Interviewer: Let's start with the two chains. The target is a DUF3800 domain-containing protein from Micrococcales, possibly one domain of a longer chain: MTWHAYVDESKAADYLLAATRVDPGREAGARRVLRALVPPRQSRLHMRHEPDRRRREILTAVGSLEVVTTLYRARARPGTTQISRRRACLARLVTDLAGACDRLVLESDETQDARDRRDLVALTREAGCRDTLRYEHLRASQELLLAVPDVVAWSYARGGEWRRRVTSHVEVVEVADA
The binder is a minibinder of 69 residues, and its starting sequence is: MIYLEPKVKDKKLAKEIMKEFKKYQKALKKEKDLSEMKEAFKISRLLRRKFPDAKYAIKDEDGRIIFRK

In silico complex, binder last:
């Protein structure tokens, strides 16, 4: 019995990799809550395109879910890139998930999916979970649970009221050097 | 019911971590409708502040790892 993890990023400020852990037995209920938030003519939530009233509704609903989110934060440092910061955050994430999670879903991005797969092969081998942690890339339209890390990452990065509304179910982990 | 398993070699540190886990668990007992996932998360946040370098797992009664540092 292990968790499932759903991952998205934010690059609006510091690099953030958001990993939401969900009990597999509670995924269907969480998807139902999230689907109710999606407007009839859309296939996904997109937090940054919502008016503030809707953002508050979304955050209230997300806060009611049986999920927790870890934000892996990598600050820009000399000699690092968005690519190296992502790899460092993925490395820490895989270490944390090893033995605790058997399914990792990352939001698909054609510009980075192939690199992710190469990195995850090495990282899961190094962490000893190569045979137990399955990972795949899905689009947010294919997996509603990807909305949670998206919403949390956006809210935390924006700060102020938005950060305060997620801190009860969010932990920040500083990721040092790549 | 959740349990902590210390993953440190120092037996004295392991006892300190366990003592703090039980203290936080007792303090959270008064919160109504607190799930095991949310309980483990809150306790892990507190433990990370007090023992930033310590390793541990928090498990449910079935041995499922809820949280690992």

Interviewer: Where on the target does the binder go, and how solid is the evidence?

Designer: The site combines strand residues such as Trp3, Arg21, Val68 and Glu171 with loop residues such as Asp23, Glu66, Gly99 and Ala100, and helix residues such as Arg92 and Asp96. So it offers greasy surface, exposed backbone and several charges, mostly acidic. For the starting binder, the model finds no placement it trusts. All of this is computed: no laboratory measurement backs the structures or the binding outcomes.

Interviewer: The first round carries E61K/I65L. How do these mutations affect how well the binder recognises the target?

Designer: Glu61 and Ile65 both sit in binder loops, and neither has a reliable contact beforehand, because the starting pose is so uncertain. Recognition is predicted to look essentially the same, so the start remains the running best. In the new model Leu65 rests against the target's Gly99 and Ala100, while Lys61 touches nothing consistently. Leucine and isoleucine are similar in size and greasiness, which probably explains the small effect.

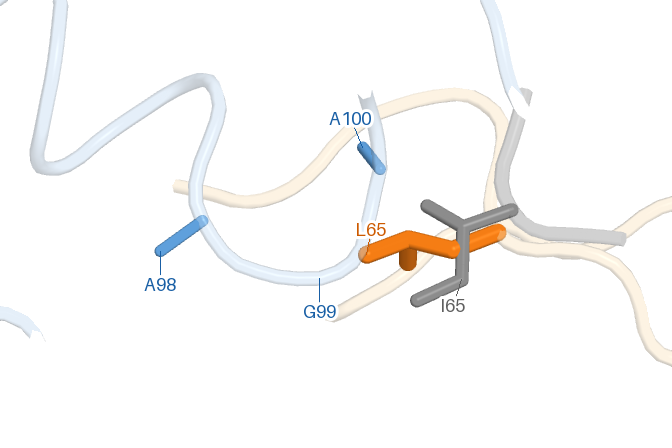
Close-up of I65L near target residues Ala98, Gly99 and Ala100, with the old side chain in gray, the new one in orange and the target in blue. Each close-up shows one of several predicted models, with close polar atoms joined by dashes; the text follows the consensus of the predictions, so the two can differ.

Interviewer: Next is D33E/I66L on the same start. Does it improve complementarity at the interface?

Designer: Asp33 is in a loop and Ile66 in the binder's third strand, again with no dependable contacts to compare. No, binding is predicted to be unchanged, and the running best stays put. Leu66 lies against the target's Trp3, and Glu33 has no lasting contact. Both swaps keep the chemical character, acid for acid and greasy for greasy, so a flat result seems reasonable.

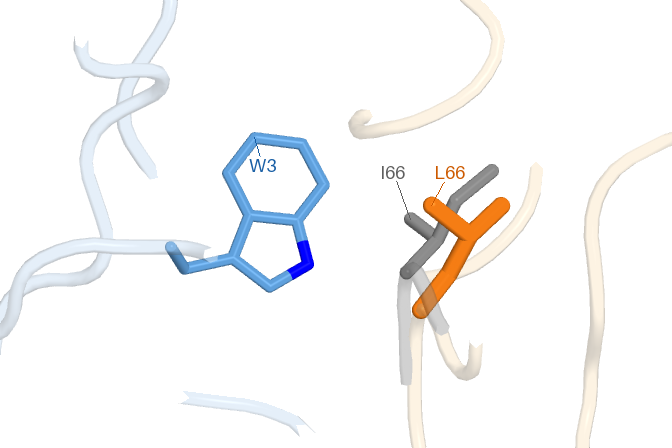
Close-up of I66L beside the target's Trp3.

Interviewer: Is the F41L/R68A variant a stronger binder?

Designer: Phe41 is on the second helix and Arg68 on the third strand, both without a trusted placement. No, it is expected to bind about as well, and it isn't carried forward. The variant has no reliable pose either, so the contacts can't say whether losing an aromatic ring or a positive charge matters here.

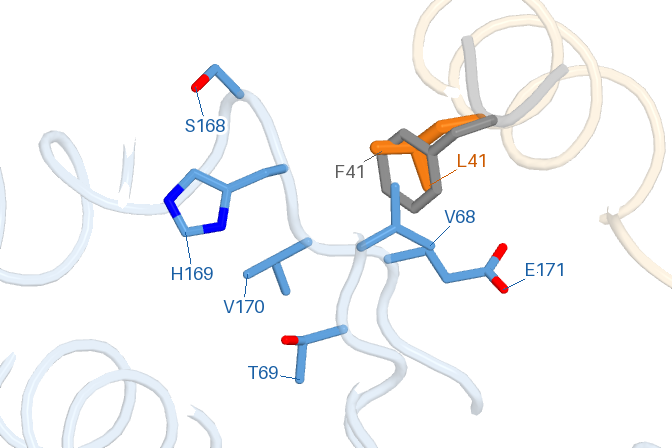
Close-up of F41L, with target residues Val68, Thr69, Ser168, His169, Val170 and Glu171 drawn.

Interviewer: What does M37V/K38H do to recognition of the target?

Designer: These neighbours sit on the second helix, and their earlier contacts are undefined. Recognition is predicted to suffer, so the variant is dropped. Neither new side chain gains a trustworthy position. Valine is smaller than methionine, and histidine carries less positive charge than lysine, so either loss could contribute, but the round can't separate them.

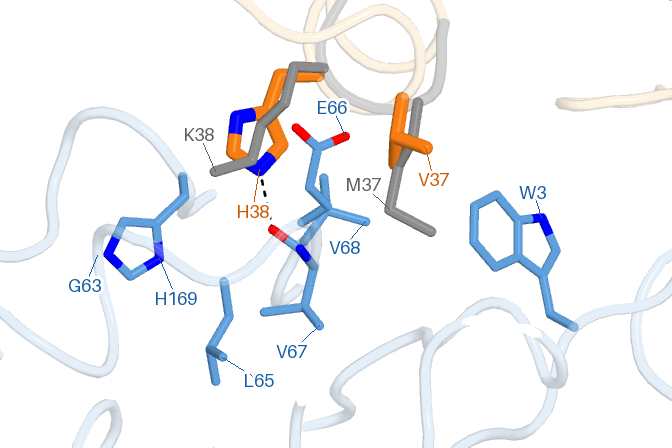
Close-up of M37V/K38H, with target residues Trp3, Gly63, Leu65, Glu66, Val67, Val68 and His169 drawn.

Interviewer: And S35D/F67Y: does that give a better fit to the target?

Designer: Ser35 is in the loop before the second helix, and Phe67 is in the third strand. Neither has a settled contact. No, binding is predicted to worsen, and the start is still the running best. The new pose is no clearer, so contacts don't explain the drop. One possibility is that Asp35 adds negative charge near a site that already holds several acids.

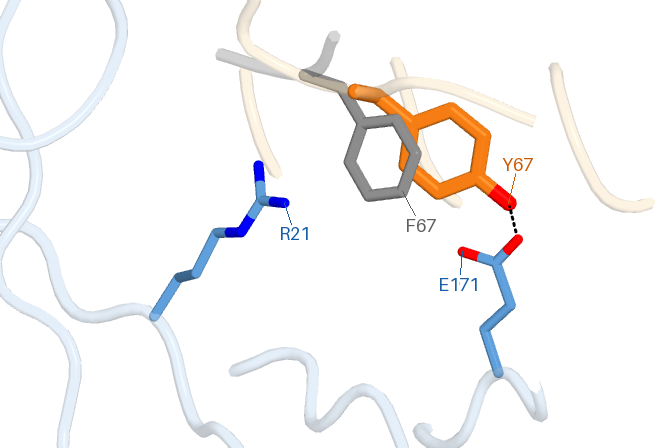
Close-up of F67Y, with target residues Arg21 and Glu171 drawn.

Interviewer: Position 38 returns in K38Y/I65L. Is this variant a stronger binder?

Designer: It is built on the start, so Lys38 on the helix and Ile65 in the loop again have no firm contacts to lose. No, it is modelled to bind about as well, and the running best doesn't change. Tyr38 does lie against the target's Glu66 and Val68, whereas Leu65 makes only light contact around Trp3, Asp96 and the stretch from Ala98 to Ala100. Tyrosine offers a ring but gives up lysine's charge, which may leave little net gain.

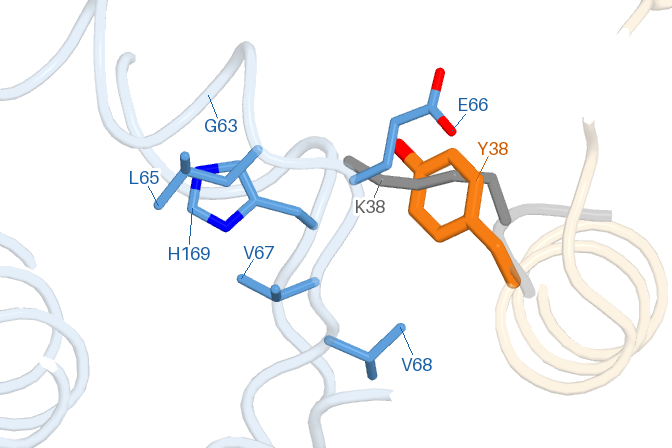
Close-up of K38Y, with target residues Gly63, Leu65, Glu66, Val67, Val68 and His169 drawn.

Interviewer: Now three mutations together, I17S/I65L/R68K. What happens to recognition?

Designer: Ile17 is on the first helix, Ile65 in the loop and Arg68 on the third strand, all still without a dependable pose. Recognition is predicted to improve, and this variant becomes the running best. Leu65 sits on Gly99 and Ala100. The side chain of Lys68 hydrogen-bonds to the backbone of the target's Thr95 and Ala98 and lies along Asp96, while Ser17 has no steady contact. Lysine's positive charge plausibly suits Asp96, but arginine is positive too, and I65L brings no gain in its two earlier pairings. The credit belongs to the set.

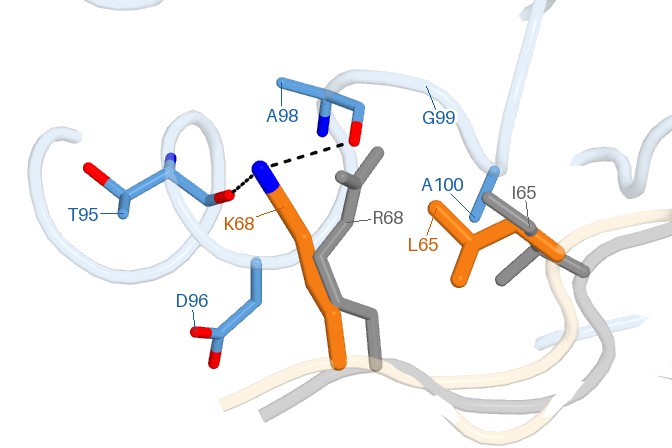
Close-up of I65L/R68K, with target residues Thr95, Asp96, Ala98, Gly99 and Ala100 drawn.

Interviewer: On that new background comes L46A/D53E. Does it improve complementarity?

Designer: Leu46 is on the second helix and Asp53 in a loop, and neither steadily touches the target. No, binding is predicted to be unchanged, so both mutations are left out. Ala46 and Glu53 are equally clear of the target. With no direct contact at stake before or after, a neutral result is easy to accept.

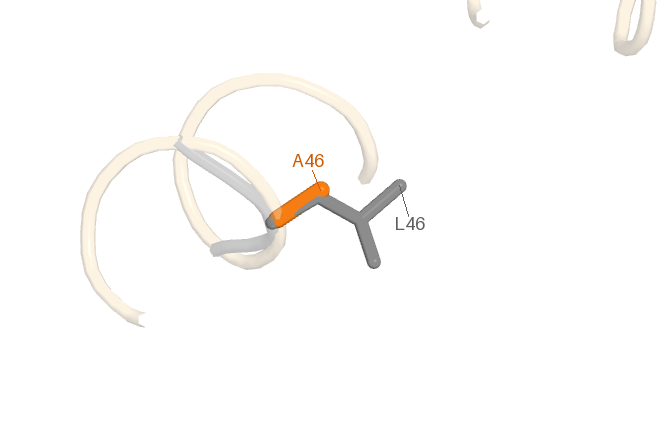
Close-up of L46A, where no target residue is close enough to be drawn.

Interviewer: Is the K38F/R45Y/L65F variant a stronger binder?

Designer: All three positions work in the running best. The Lys38 side chain hydrogen-bonds to the backbone of the target's Leu65 and lies on Glu66. Arg45 reaches the backbone of Thr167 and Val170 and lies on Glu171. The binder's own Leu65 covers Gly99 and Ala100. No, it is predicted to be a much weaker binder, and it is rejected. The trusted pose disappears, so there are no new contacts to read. Losing two positive charges beside Glu66 and Glu171 is a likely factor, though the three changes can't be untangled.

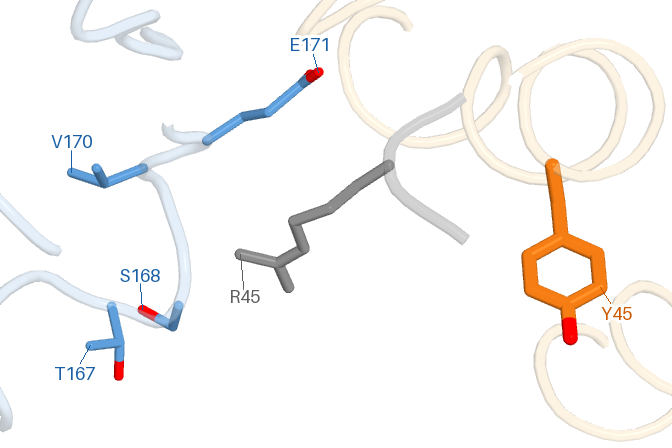
Close-up of R45Y laid onto the earlier design's pose, with target residues Thr167, Ser168, Val170 and Glu171 drawn.

Interviewer: P6N/V8T moves to the other end of the chain. How does it affect recognition?

Designer: Pro6 is in the first strand and Val8 in the loop after it, with no steady contact to the target. Recognition is predicted to improve, and the pair joins the running best. Yet Asn6 and Thr8 don't touch the target either. The changes appear elsewhere: Lys38 now lies on Val68, the Asp60 side chain bonds to the backbone of Met1, and the backbone of Ile66 bonds to Arg21. Why two distant mutations would bring this about isn't visible in the contacts.

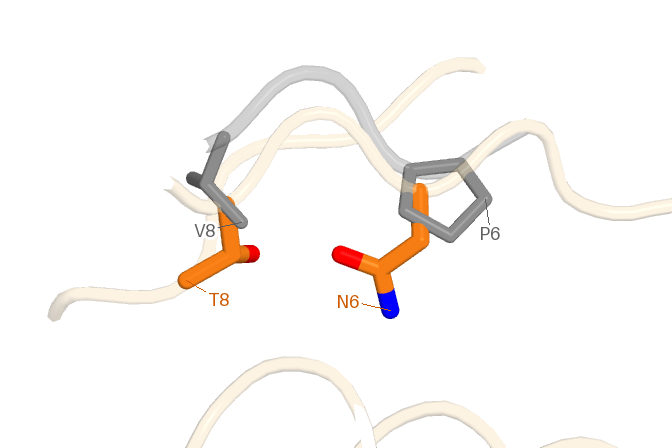
Close-up of P6N/V8T, where no target residue is close enough to be drawn.

Interviewer: Does I66Q/K68P make a better match with the target?

Designer: Both residues are on the third strand. Ile66 hydrogen-bonds through its backbone to Trp3 and Arg21 and covers Trp3 with its side chain. The Lys68 side chain bonds to the backbone of Thr95 and Ala98 and lies along Asp96. No, binding is predicted to worsen badly, and the running best stands. The confident placement is lost. Glutamine puts a polar group where a greasy one meets Trp3, and proline has no charge to offer Asp96; either or both may be to blame.

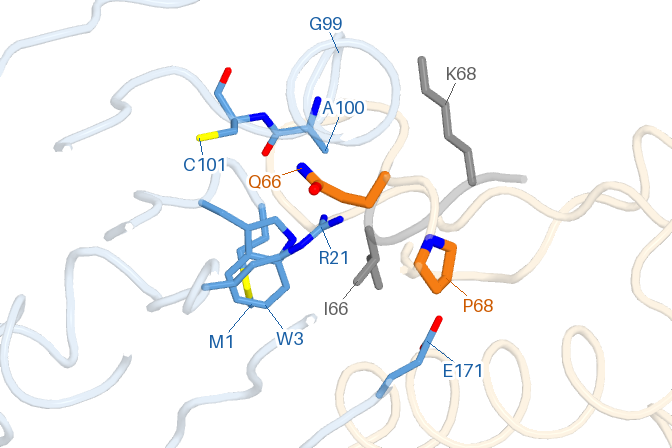
Close-up of I66Q/K68P laid onto the earlier design's pose, with target residues including Trp3, Arg21, Gly99 and Ala100 drawn.

Interviewer: Is the M37F/S44N/A54G variant a stronger binder?

Designer: Met37 on the second helix lies across the target's Trp3, Glu66, Val67 and Val68. Ser44, on the same helix, only grazes Glu171, and Ala54 sits in a loop away from the target. No, it is predicted to be a weaker binder, and it goes no further. Phe37 keeps Met37's contacts and adds Arg21, and Asn44 still only grazes Glu171. Arg64 even gains a salt bridge with Asp23, while the Asp60 bond to Met1 and the Ile66 backbone bond to Trp3 vanish. With gains and losses mixed, the contacts don't settle the cause.

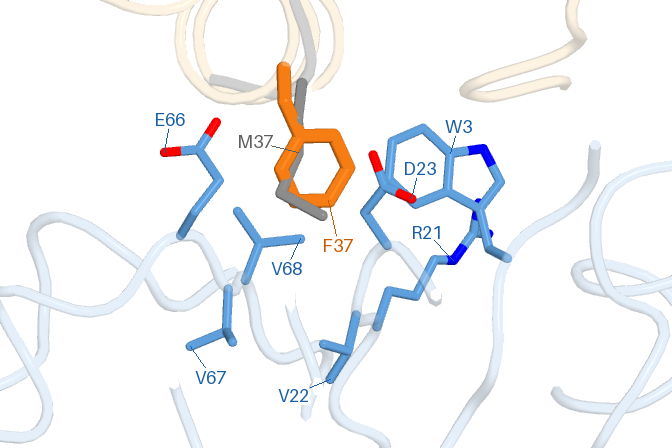
Close-up of M37F, with target residues Trp3, Arg21, Val22, Asp23, Glu66, Val67 and Val68 drawn.

Interviewer: I66L comes back, now as A27E/I66L. What is its effect on recognition?

Designer: Ala27, on the first helix, has no steady contact, while Ile66 holds Trp3 and Arg21 as before. Recognition is predicted to improve, and both mutations are kept. Leu66 preserves those backbone bonds and its cover over Trp3, and Glu27 stays clear of the target. Elsewhere, Lys38 bonds to the backbone of Gly63, Arg64 pairs with Asp23 and Phe67 reaches Trp3, though Lys38 leaves Val68 and Asp60 loses Met1. Leucine suits the greasy contact, but I66L is neutral alongside D33E on the start, so the gain can't be pinned on it.

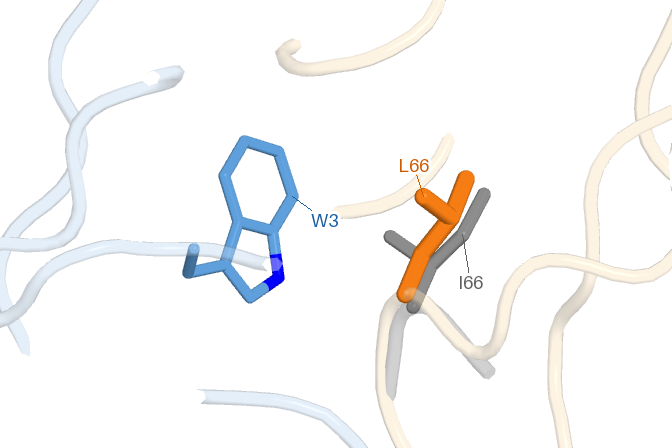
Close-up of I66L beside the target's Trp3, in the A27E/I66L variant.

Interviewer: Does L13I/E61K improve complementarity?

Designer: Leu13 on the first helix and Glu61 in its loop both lack steady target contact. No, binding is predicted to be unchanged, and the running best is kept. Ile13 and Lys61 remain uninvolved, and distance from the target probably explains why even a reversed charge at 61 has so little effect.

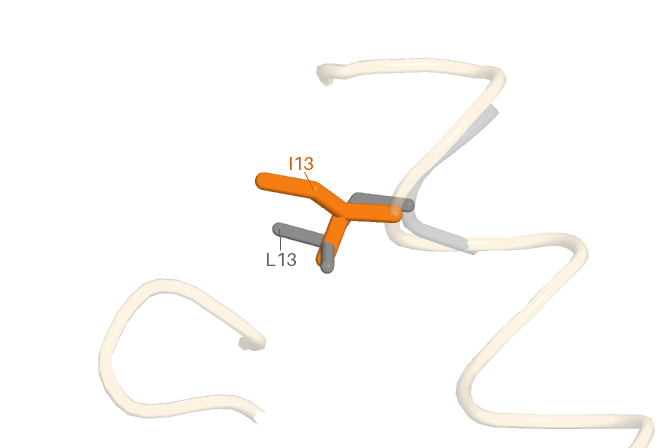
Close-up of L13I, where no target residue is close enough to be drawn.

Interviewer: Is the K29S/E39K variant a stronger binder?

Designer: Lys29 is on the first helix and Glu39 on the second, neither in steady contact with the target. No, it is expected to bind about as well, so it isn't adopted. Ser29 and Lys39 also make no steady contact, which again fits a neutral outcome.

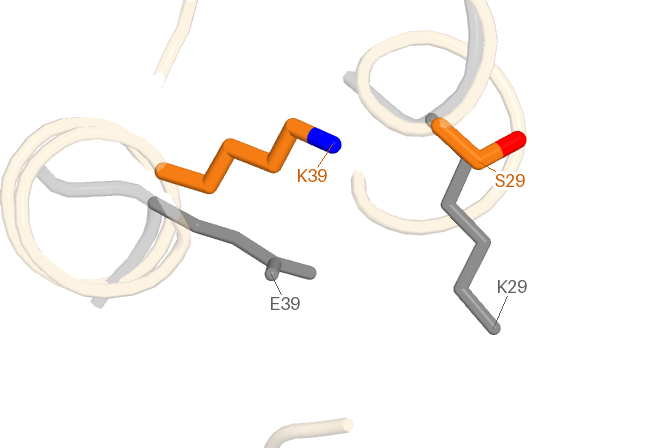
Close-up of K29S/E39K, where no target residue is close enough to be drawn.

Interviewer: And R49K/K69N, at the end of the second helix and the end of the chain: how does recognition respond?

Designer: Neither Arg49 nor Lys69 has a steady contact beforehand. Recognition is predicted to improve, and the variant becomes the running best. Asn69 just grazes the target's Arg92, while Lys49 stays uninvolved. Arg48 gains a salt bridge with Asp96 but gives up Val173, and Arg64 now lies on Trp3. Removing a positive charge near Arg92 may ease repulsion, though R49K comes along and isn't tested separately.

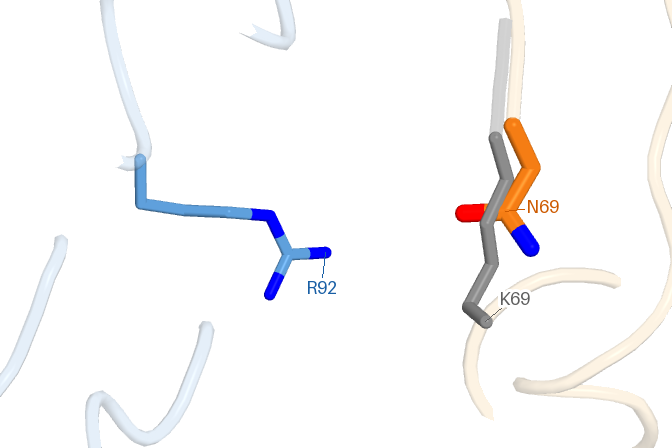
Close-up of K69N near the target's Arg92.

Interviewer: So which design stands as the overall best?

Designer: This last one, which carries I17S, I65L, R68K, P6N, V8T, A27E, I66L, R49K and K69N. It is predicted to bind far better than the start, and its modelled pose is now confident. Its sequence is: MIYLENKTKDKKLAKESMKEFKKYQKELKKEKDLSEMKEAFKISRLLRKKFPDAKYAIKDEDGRLLFKN

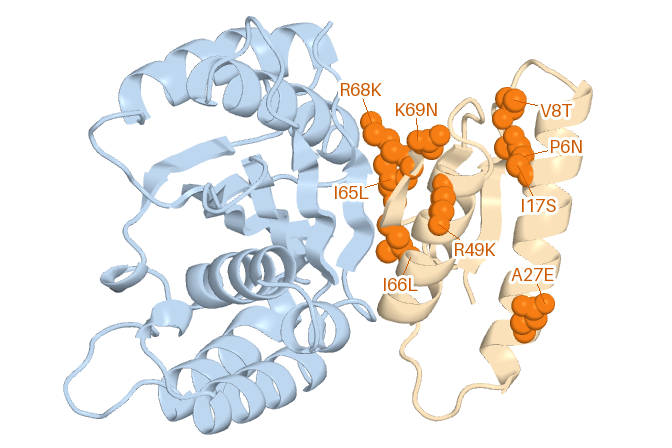
The whole final complex, with the target in pale blue, the binder in pale orange and the side chains that differ from the start as orange spheres.

Interviewer: What does this target want from a binder?

Designer: The predictions favor greasy side chains at 37, 41, 65, 66 and 67. Met37, Leu66 and Phe67 gather around Trp3, with Met37 and Phe67 also on Val68; Phe41 covers Val68 and the stretch from His169 to Glu171; Leu65 fits against Gly99 and Ala100. They also favor positive side chains at 38, 45, 48, 64 and 68. Lys38, Arg45, Arg64 and Lys68 reach exposed target backbone, and Arg45, Arg48, Arg64 and Lys68 also sit by acids: Glu171, Asp96 or Asp23. At 35, a small polar serine bonds to Glu66.

Interviewer: And what should a designer avoid?

Designer: Be wary of trading those positive charges for aromatics once the pose is set, of a polar residue at 66 or proline at 68, and of bulky phenylalanine at 65. Each appears in a variant predicted to do far worse, but always in company, so the individual blame is unproven. Valine or phenylalanine at 37, and aspartate at 35 with tyrosine at 67, also come with predicted losses. Extra positive charge near Arg92 looks unhelpful, and Arg48 already sits close to it. Finally, residues away from the target aren't always neutral: P6N/V8T is predicted to help without touching it.